Engineer: The target is a type-1 domain of human thyroglobulin: PTTCEKSRTSGLLSSWKQARSQENPSPKDLFVPACLETGEYARLQASGAGTWCVDPASGEELRPGSSSSAQC

The starting nanobody is: EVQLVESGGGLVQPGGSLRLSCAASGFIFRLHFMSWVRQAPGKGLEWVATIFPADDTRDYVDSVKGRFTISRDNAKKSLYLQMNSLRAEDTAVYYCAKDTYTYGEGFTHYRGQGTLVTVSS

Backbone model:
């Protein structure tokens, strides 16, 4: 599995454990990244807090702190 | 669009076995967790088992542990439930579900039509 796929599975498992036990894991532990069929990160990521752009290989945010919405 | 089609249900005597299958399409199957959920006559929905992507971590309701095994075949985009040592209380319609396990908004959109399992003498 790729880095994105491993991160996705970790987030899914954390969300599952929260649903079963009412644990309060950190927001980082609950993140479920979108992965492409190739296994890379999708360039556009989303959560309840909004959307942002990431590098497909690393998942690192491309422009942290930007409030400007642009295409990814 | 997401499609899930369950099969393999039937009539079986207590102590018997059945293997359920779920054919999936319309999404990248290997990236999603998948569940079996059942509904006994006159009762609400009960989560049975879940299998996670990548490492195939599995979780089960206590009443089926040791008797049921969830598995998947990503190449065939198929989910399975092997049910052994069946009991009358296992009688239910069994549903395959994508990204959800029981009640809630997603279940009605991401499940199949179900397959009936009847365990009776």
């Amino acid at each position: 599995p790729t880095t994105c796929e491993k991160s996705r599975t970790s987030g899914l498992l954390s969300s599952w454990k929260q649903a079963r036990s009412q644990e309060n894991p950190s927001p980082k532990d609950l993140f479920v990244p979108a992965c492409l069929e190739t296994g890379e990160y999708a360039r556009l990521q989303a959560s309840g807090a909004g959307t942002w752009c990431v590098d497909p290989a690393s998942g690192e945010e491309l422009r942290p702190g930007s409030s400007s919405s642009a295409q990814c | 669009e997401v499609q899930l089609v369950e099969s393999g249900g039937g009539l079986v005597q207590p102590g018997g076995s059945l293997r359920l299958s779920c054919a999936a399409s319309g999404f990248i199957f290997r990236l999603h967790f998948m569940s079996w959920v059942r509904q006994a006559p006159g009762k609400g929905l009960e989560w049975v088992a879940t299998i996670f992507p990548a490492d195939d971590t599995r979780d089960y309701v206590d009443s089926v542990k040791g008797r049921f095994t969830i598995s998947r075949d990503n190449a065939k985009k198929s989910l399975y439930l092997q049910m052994n040592s069946l009991r009358a209380e296992d009688t239910a319609v069994y549903y395959c579900a994508k990204d959800t396990y029981t009640y809630g908004e997603g279940f009605t959109h991401y499940r199949g039509q179900g397959t009936l399992v009847t365990v009776s003498s």

Where do they meet?

Analyst: The structures and the effects on binding all come from prediction, not measurement. Numbering runs sequentially along each chain, without an antibody scheme. Binder CDR2 and framework Trp47 cover a helical target face bearing Leu12, Leu13, Trp16 and Arg20. CDR1 reaches target Glu5, Arg8 and Glu37.

Engineer: What do the binder edits H32Y and D55P do?

Analyst: His32 in CDR1 hydrogen-bonds to target Arg8, and Asp55 in CDR2 grazes target Thr9. The pair is computed to be neutral, so the starting design remains the incumbent. Tyr32 loses the bond and Pro55 makes no lasting contact, perhaps offset by binder Tyr101 reaching target Pro27 and Val32.

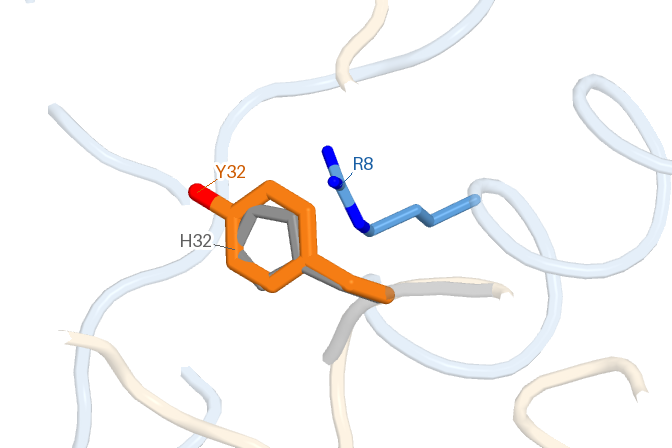
H32Y beside target Arg8, with the old side chain gray, the new one orange and target residues blue. In every panel, a dashed line is a polar contact in that particular model; the text follows the consensus of the predictions, so the two can differ.

Engineer: What about H32N, F33M and Y101F?

Analyst: His32 bonds to target Arg8, Phe33 rests on target Leu12, and Tyr101 in CDR3 meets target Trp16 and Ala19. This mutant is computed to be favorable and becomes the incumbent. Asn32 only skims Arg8, while Met33 takes Trp16 and Phe101 takes Leu12. Trading hydrophobic partners may improve the fit, though no single edit can be credited.

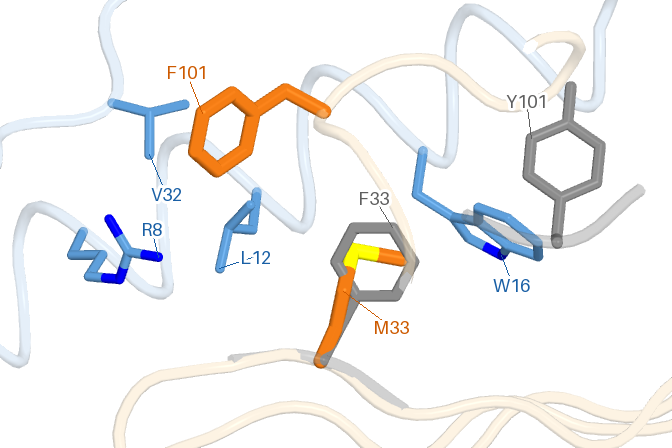
Y101F and F33M near target Leu12 and Trp16, with the old binder laid onto the new pose.

Engineer: And D55S?

Analyst: Asp55 brushes target Thr9. The edit is computed to be neutral and is not kept. Ser55 is just as peripheral, suggesting the charge matters little.

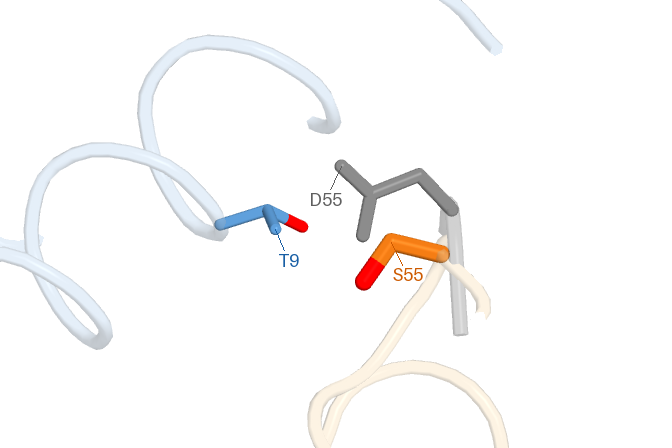
D55S beside target Thr9.

Engineer: How do R30N, M33V and F107L fare?

Analyst: Arg30 forms a salt bridge with target Glu5 and bonds to the backbone of target Glu37. Met33 lies against target Trp16, while Phe107 has no stable partner. Together the edits are computed to be unfavorable. Asn30 loses both polar links and Val33 shifts to target Leu12; either change could contribute.

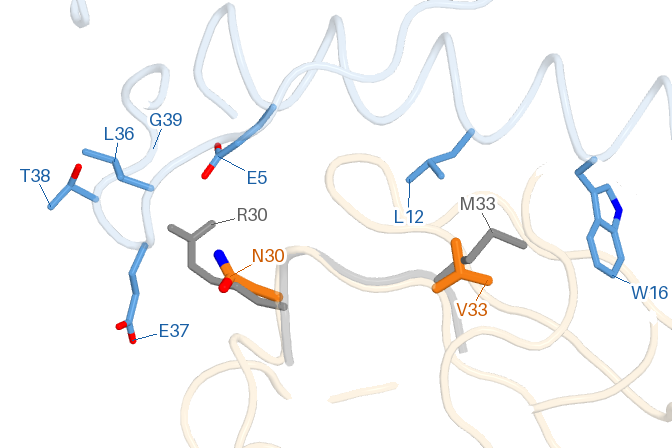
R30N and M33V with target Glu5, Leu12, Trp16 and Glu37.

Engineer: What happens with A54G?

Analyst: Ala54 in CDR2 touches target Pro1 and Thr9. Removing its methyl group is computed to be favorable, giving a new incumbent. Gly54 hardly reaches Thr9, so contacts do not explain the gain. The loop may settle more easily without that methyl.

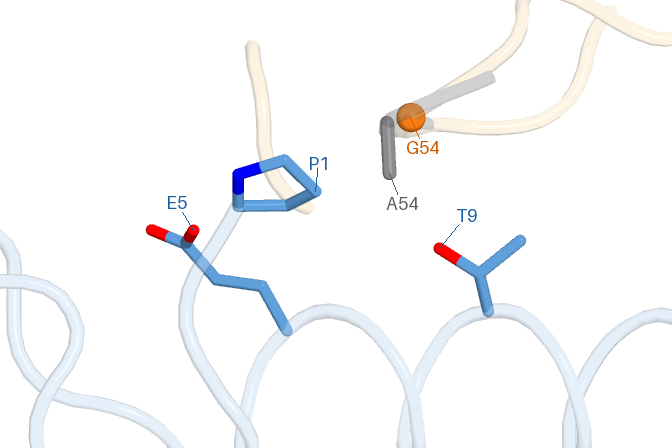
A54G with target Pro1, Glu5 and Thr9.

Engineer: And R30Y with F101V?

Analyst: Arg30 holds target Glu5 and Glu37, and Phe101 now touches target Leu12 and Val32. The result is computed to be neutral, and the incumbent stays. Tyr30 hydrogen-bonds to Glu5 and Val101 keeps Leu12, so each plausibly preserves part of the old role.

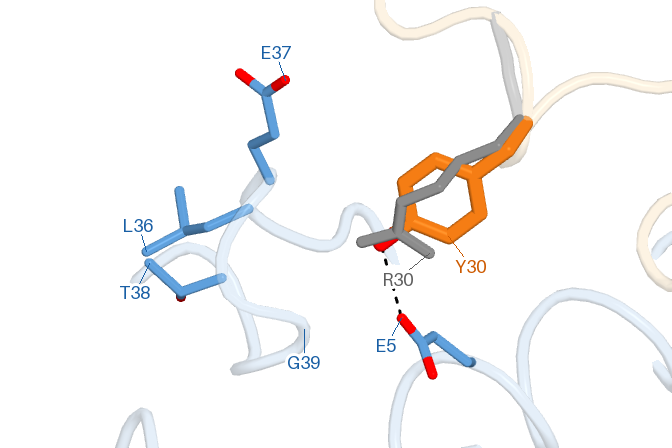
R30Y near target Glu5 and Glu37.

Engineer: What comes of M33F, P53D and D99I?

Analyst: Met33 spans target Leu12 and Trp16. Pro53 touches Leu12 too, and its backbone bonds to target Thr9, while Asp99 has no regular partner. The combination is computed to be strongly unfavorable. Phe33 adds target Leu13 and Ile99 grazes Trp16. Asp53 bonds to Thr9, but both it and binder Phe52 lose Leu12. Extra bulk and charge may disrupt this hydrophobic patch.

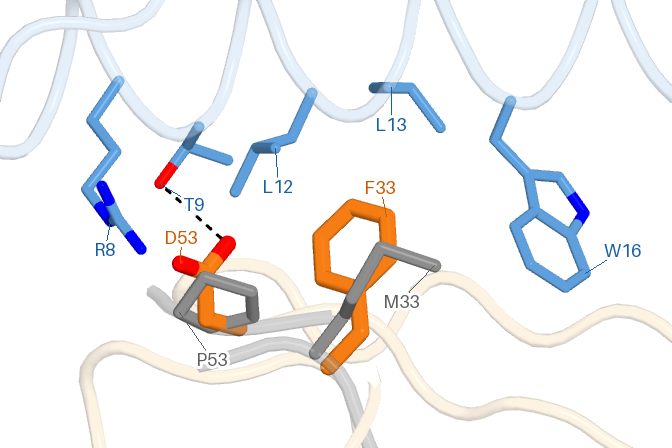
M33F and P53D with target Thr9, Leu12, Leu13 and Trp16.

Engineer: What about L31Y alone?

Analyst: Leu31 in CDR1 sits against target Glu5 and Cys35, its backbone bonded to target Arg8. The edit is computed to be unfavorable. Tyr31 adds hydrogen bonds to Glu5 and the backbones of target Leu36 and Gly39, but binder Arg30 loses its salt bridge and binder Thr57 leaves target Leu13. The ring may gain contacts at other residues' expense.

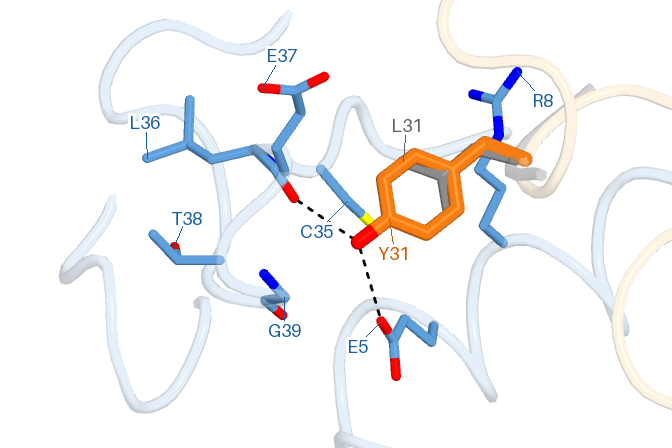
L31Y among target Glu5, Arg8, Cys35, Leu36 and Gly39.

Engineer: And R30K with T57Y?

Analyst: Arg30 links target Glu5 and Glu37, and Thr57 in CDR2 touches target Leu13. These edits are computed to be neutral and are set aside. Tyr57 retains Leu13, and Lys30 keeps only the Glu37 backbone bond, suggesting the salt bridge is dispensable.

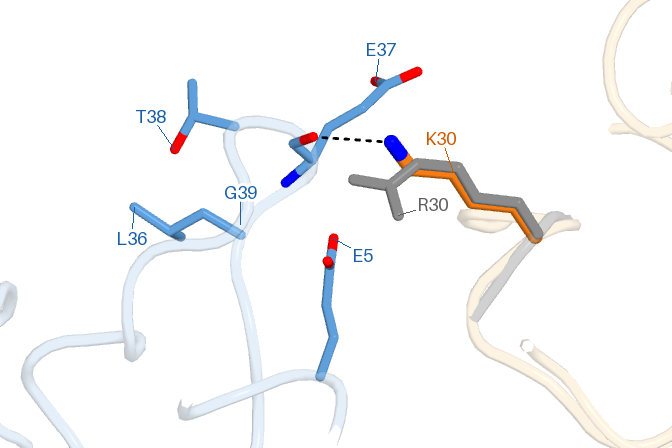
R30K near target Glu5 and Glu37.

Engineer: How about G54S and Y103L?

Analyst: Gly54 skims target Thr9, and Tyr103 in CDR3 has no consistent contact. This mutant is also computed to be neutral, leaving the incumbent in place. Leu103 finds no partner, while Ser54 hydrogen-bonds to Thr9, which may repay the cost of a side chain there.

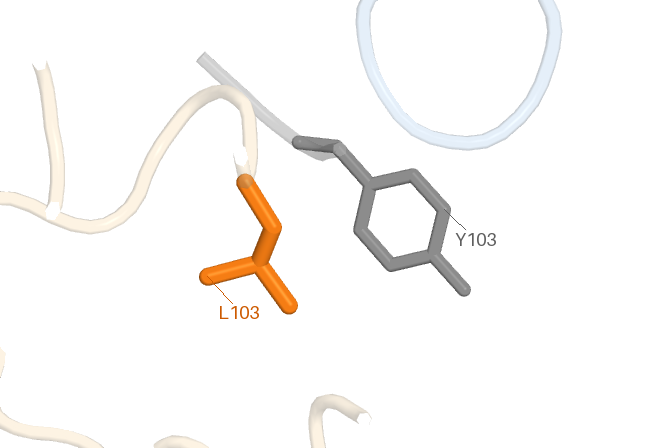
Y103L, with the old binder laid onto the new pose and no target residue close enough to draw.

Engineer: What do L31F and T100L do?

Analyst: Leu31 contacts target Glu5, Arg8 and Cys35, while Thr100 brushes target Trp16. The pair is computed to be unfavorable. Phe31 adds target Leu36 and Glu37, and Leu100 settles on Trp16, but binder Met33 and Thr57 lose target Leu12 and Leu13, respectively. As with tyrosine, a ring at 31 may shift the binder, though T100L could share the blame.

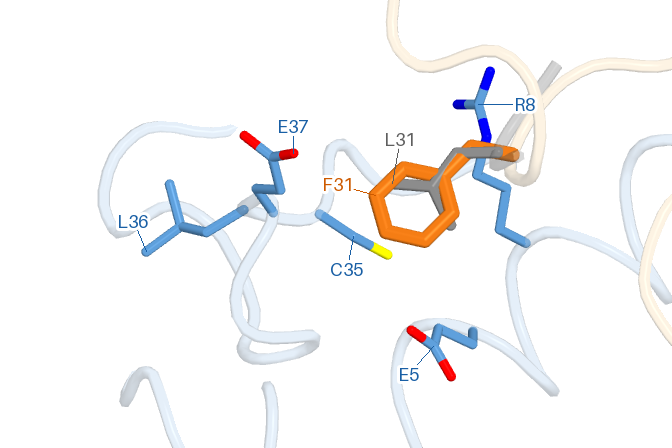
L31F among target Glu5, Cys35, Leu36 and Glu37.

Engineer: And D99T with T108S?

Analyst: Neither CDR3 residue has a lasting target contact. The mutant is computed to be favorable and takes over as incumbent. Thr99 just reaches target Trp16 and Ser108 stays unengaged, but binder Phe107 now meets target Ser15 and Ala19, and binder Tyr103 meets target Ser47. The benefit is probably indirect, through the loop's shape.

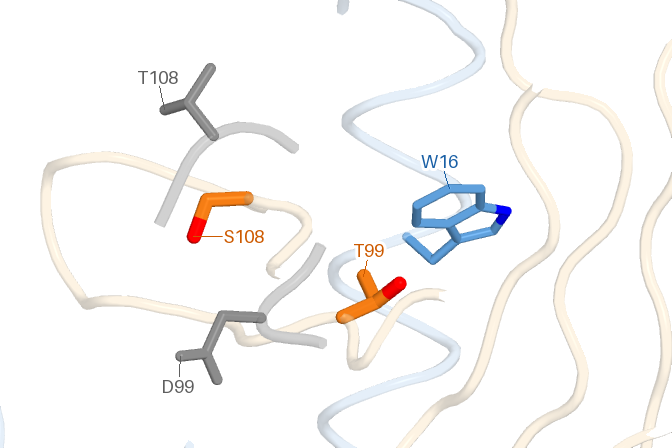
D99T and T108S with target Trp16.

Engineer: What about I28T, N32H and T99V?

Analyst: Ile28 rests on target Glu37, while Asn32 and Thr99 graze target Arg8 and Trp16, respectively. The set is computed to be unfavorable. Thr28 gains a hydrogen bond to Glu37 and His32 stays marginal, but Val99 leaves Trp16 and binder Leu31 leaves target Glu5. These small shifts single out no cause.

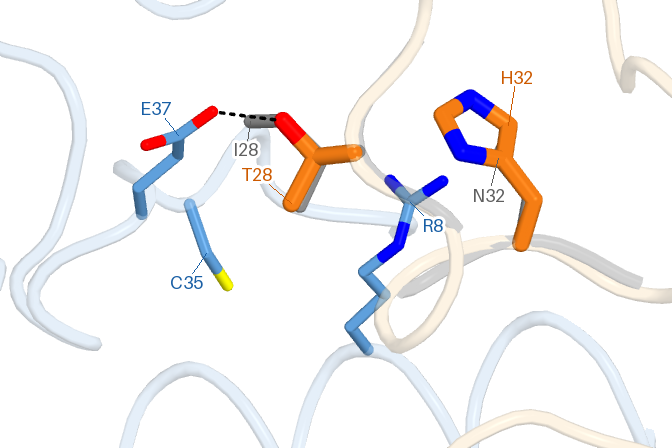
I28T and N32H with target Arg8, Cys35 and Glu37.

Engineer: And T57K?

Analyst: Thr57 now only skims target Leu13. Lysine is computed to be neutral and is not adopted. It lies against Leu13, but binder Pro53 loses its backbone bond to target Thr9, possibly an even trade.

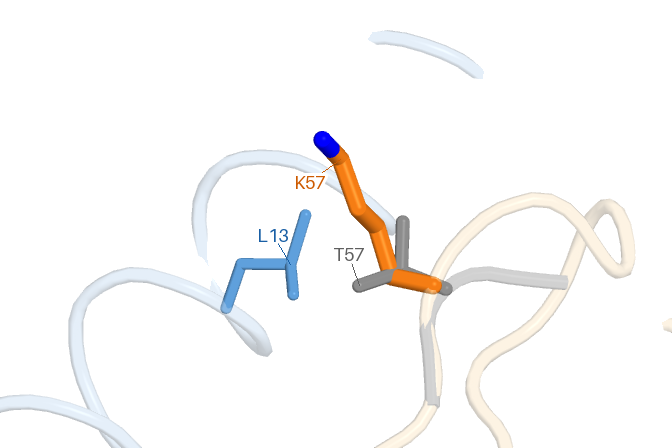
T57K beside target Leu13.

Engineer: How do M33F, F101Y and E105Y fare?

Analyst: Met33 covers target Leu12 and Trp16, Phe101 meets target Ser15 and Val32, and Glu105 has no stable partner. This mutant is computed to be strongly unfavorable. It cannot be placed reliably on the target, so contacts offer no explanation. M33F recurs in both large setbacks, making it a suspect, though it is never isolated.

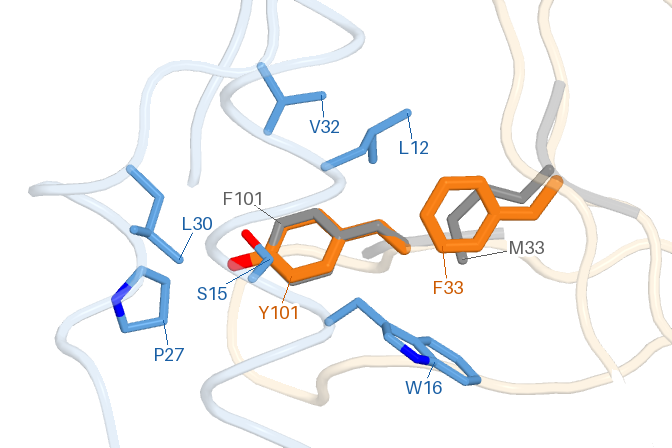
F101Y and M33F with target Leu12, Ser15, Trp16 and Val32.

Engineer: What if F101Y comes with T102S and G104E?

Analyst: Of the old residues, only Phe101 engages the target, at Ser15 and Val32. The change is computed to be neutral, so the incumbent stands. Tyr101 keeps both contacts and bonds to the backbone of target Pro27, while Ser102 and Glu104 remain free. Tyrosine alone therefore seems unlikely to explain the previous result.

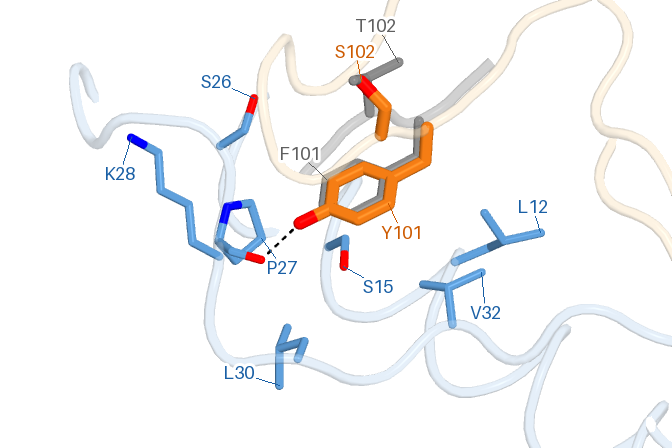
F101Y and T102S near target Ser15, Pro27 and Val32.

Engineer: And R30H with F52W?

Analyst: Arg30 holds target Glu5 and Glu37, and Phe52 in CDR2 spans target Leu12, Leu13 and Trp16. These edits are computed to be unfavorable. His30 touches Glu37 without either polar link, while Trp52 keeps its partners and adds target Thr9. Lost bonds or added bulk could be responsible.

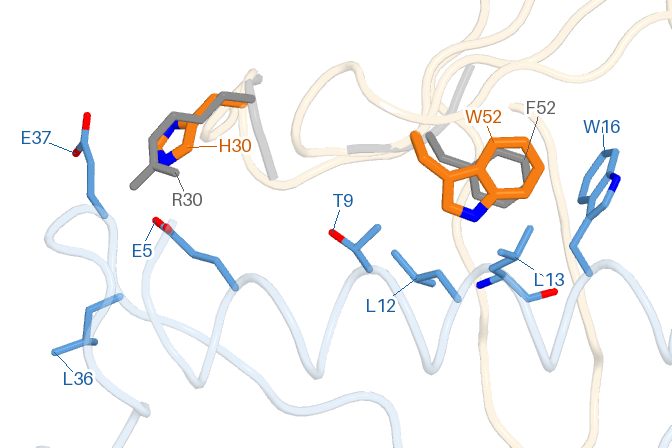
F52W and R30H with target Glu5, Thr9, Leu12, Leu13, Trp16 and Glu37.

Engineer: What about F52W with Y103Q?

Analyst: Phe52 covers that same patch, while Tyr103 bonds to the backbone of target Lys28 and touches target Ser47 and Gly48. This pair, too, is computed to be unfavorable. Trp52 retains the patch, and Gln103 keeps only Ser47. Tryptophan may be too large, although both mutants carrying it also lose contacts through their other edit.

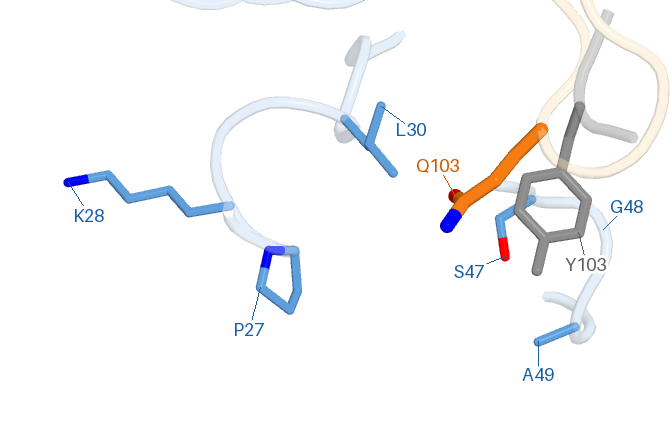
Y103Q near target Lys28, Ser47 and Gly48.

Engineer: And F101N?

Analyst: Phe101 lies against target Ser15 and Val32. Asparagine is computed to be unfavorable. It holds no lasting contact, and binder Tyr103 and Phe107 lose target Ser47 and Ser15, respectively, despite new contacts from binder Thr102. Since valine and tyrosine appear tolerated, position 101 probably needs nonpolar surface.

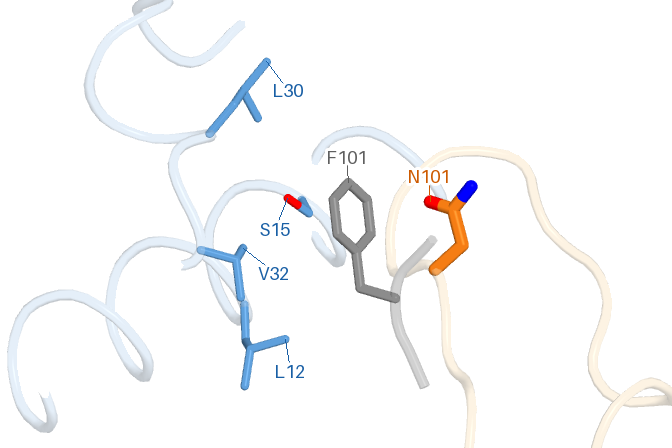
F101N with target Leu12, Ser15, Leu30 and Val32.

Engineer: Which design is best overall?

Analyst: The incumbent carrying H32N, F33M, A54G, D99T, Y101F and T108S. It is computed to be far more favorable than the start, with moderate confidence in its interface. Its sequence is: EVQLVESGGGLVQPGGSLRLSCAASGFIFRLNMMSWVRQAPGKGLEWVATIFPGDDTRDYVDSVKGRFTISRDNAKKSLYLQMNSLRAEDTAVYYCAKTTFTYGEGFSHYRGQGTLVTVSS

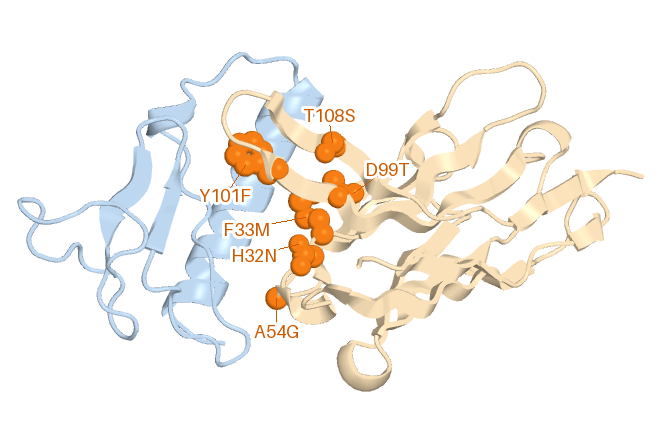
The final complex, with the target pale blue, the binder pale orange and side chains that differ from the start as orange spheres.

Engineer: What does this target want from a binder?

Analyst: The predictions favor closely fitted hydrophobic cover for target Leu12, Leu13 and Trp16, supplied by flexible Met33, aromatic Phe52 and Pro53, with Trp47 and Thr50 alongside. Binder Asp59 borders that patch, hydrogen-bonding to Trp16 and pairing with target Arg20.

In CDR1, they favor leucine at 31 and a long hydrogen-bond donor at 30 that reaches target Glu5 or Glu37. In CDR2, glycine is preferred to alanine at 54, and serine appears tolerated. In CDR3, they favor nonpolar surface at 101, and Thr99 with Ser108, a pairing that accompanies wider contact between Phe107 and the target helix.

They argue against tyrosine at binder position 31 and asparagine at 101. From combined edits only, they also discourage phenylalanine at 31 or 33, tryptophan at 52, aspartate at 53 and shorter polar residues at 30. Extra contacts alone are a poor guide to predicted binding here, especially when existing ones are lost.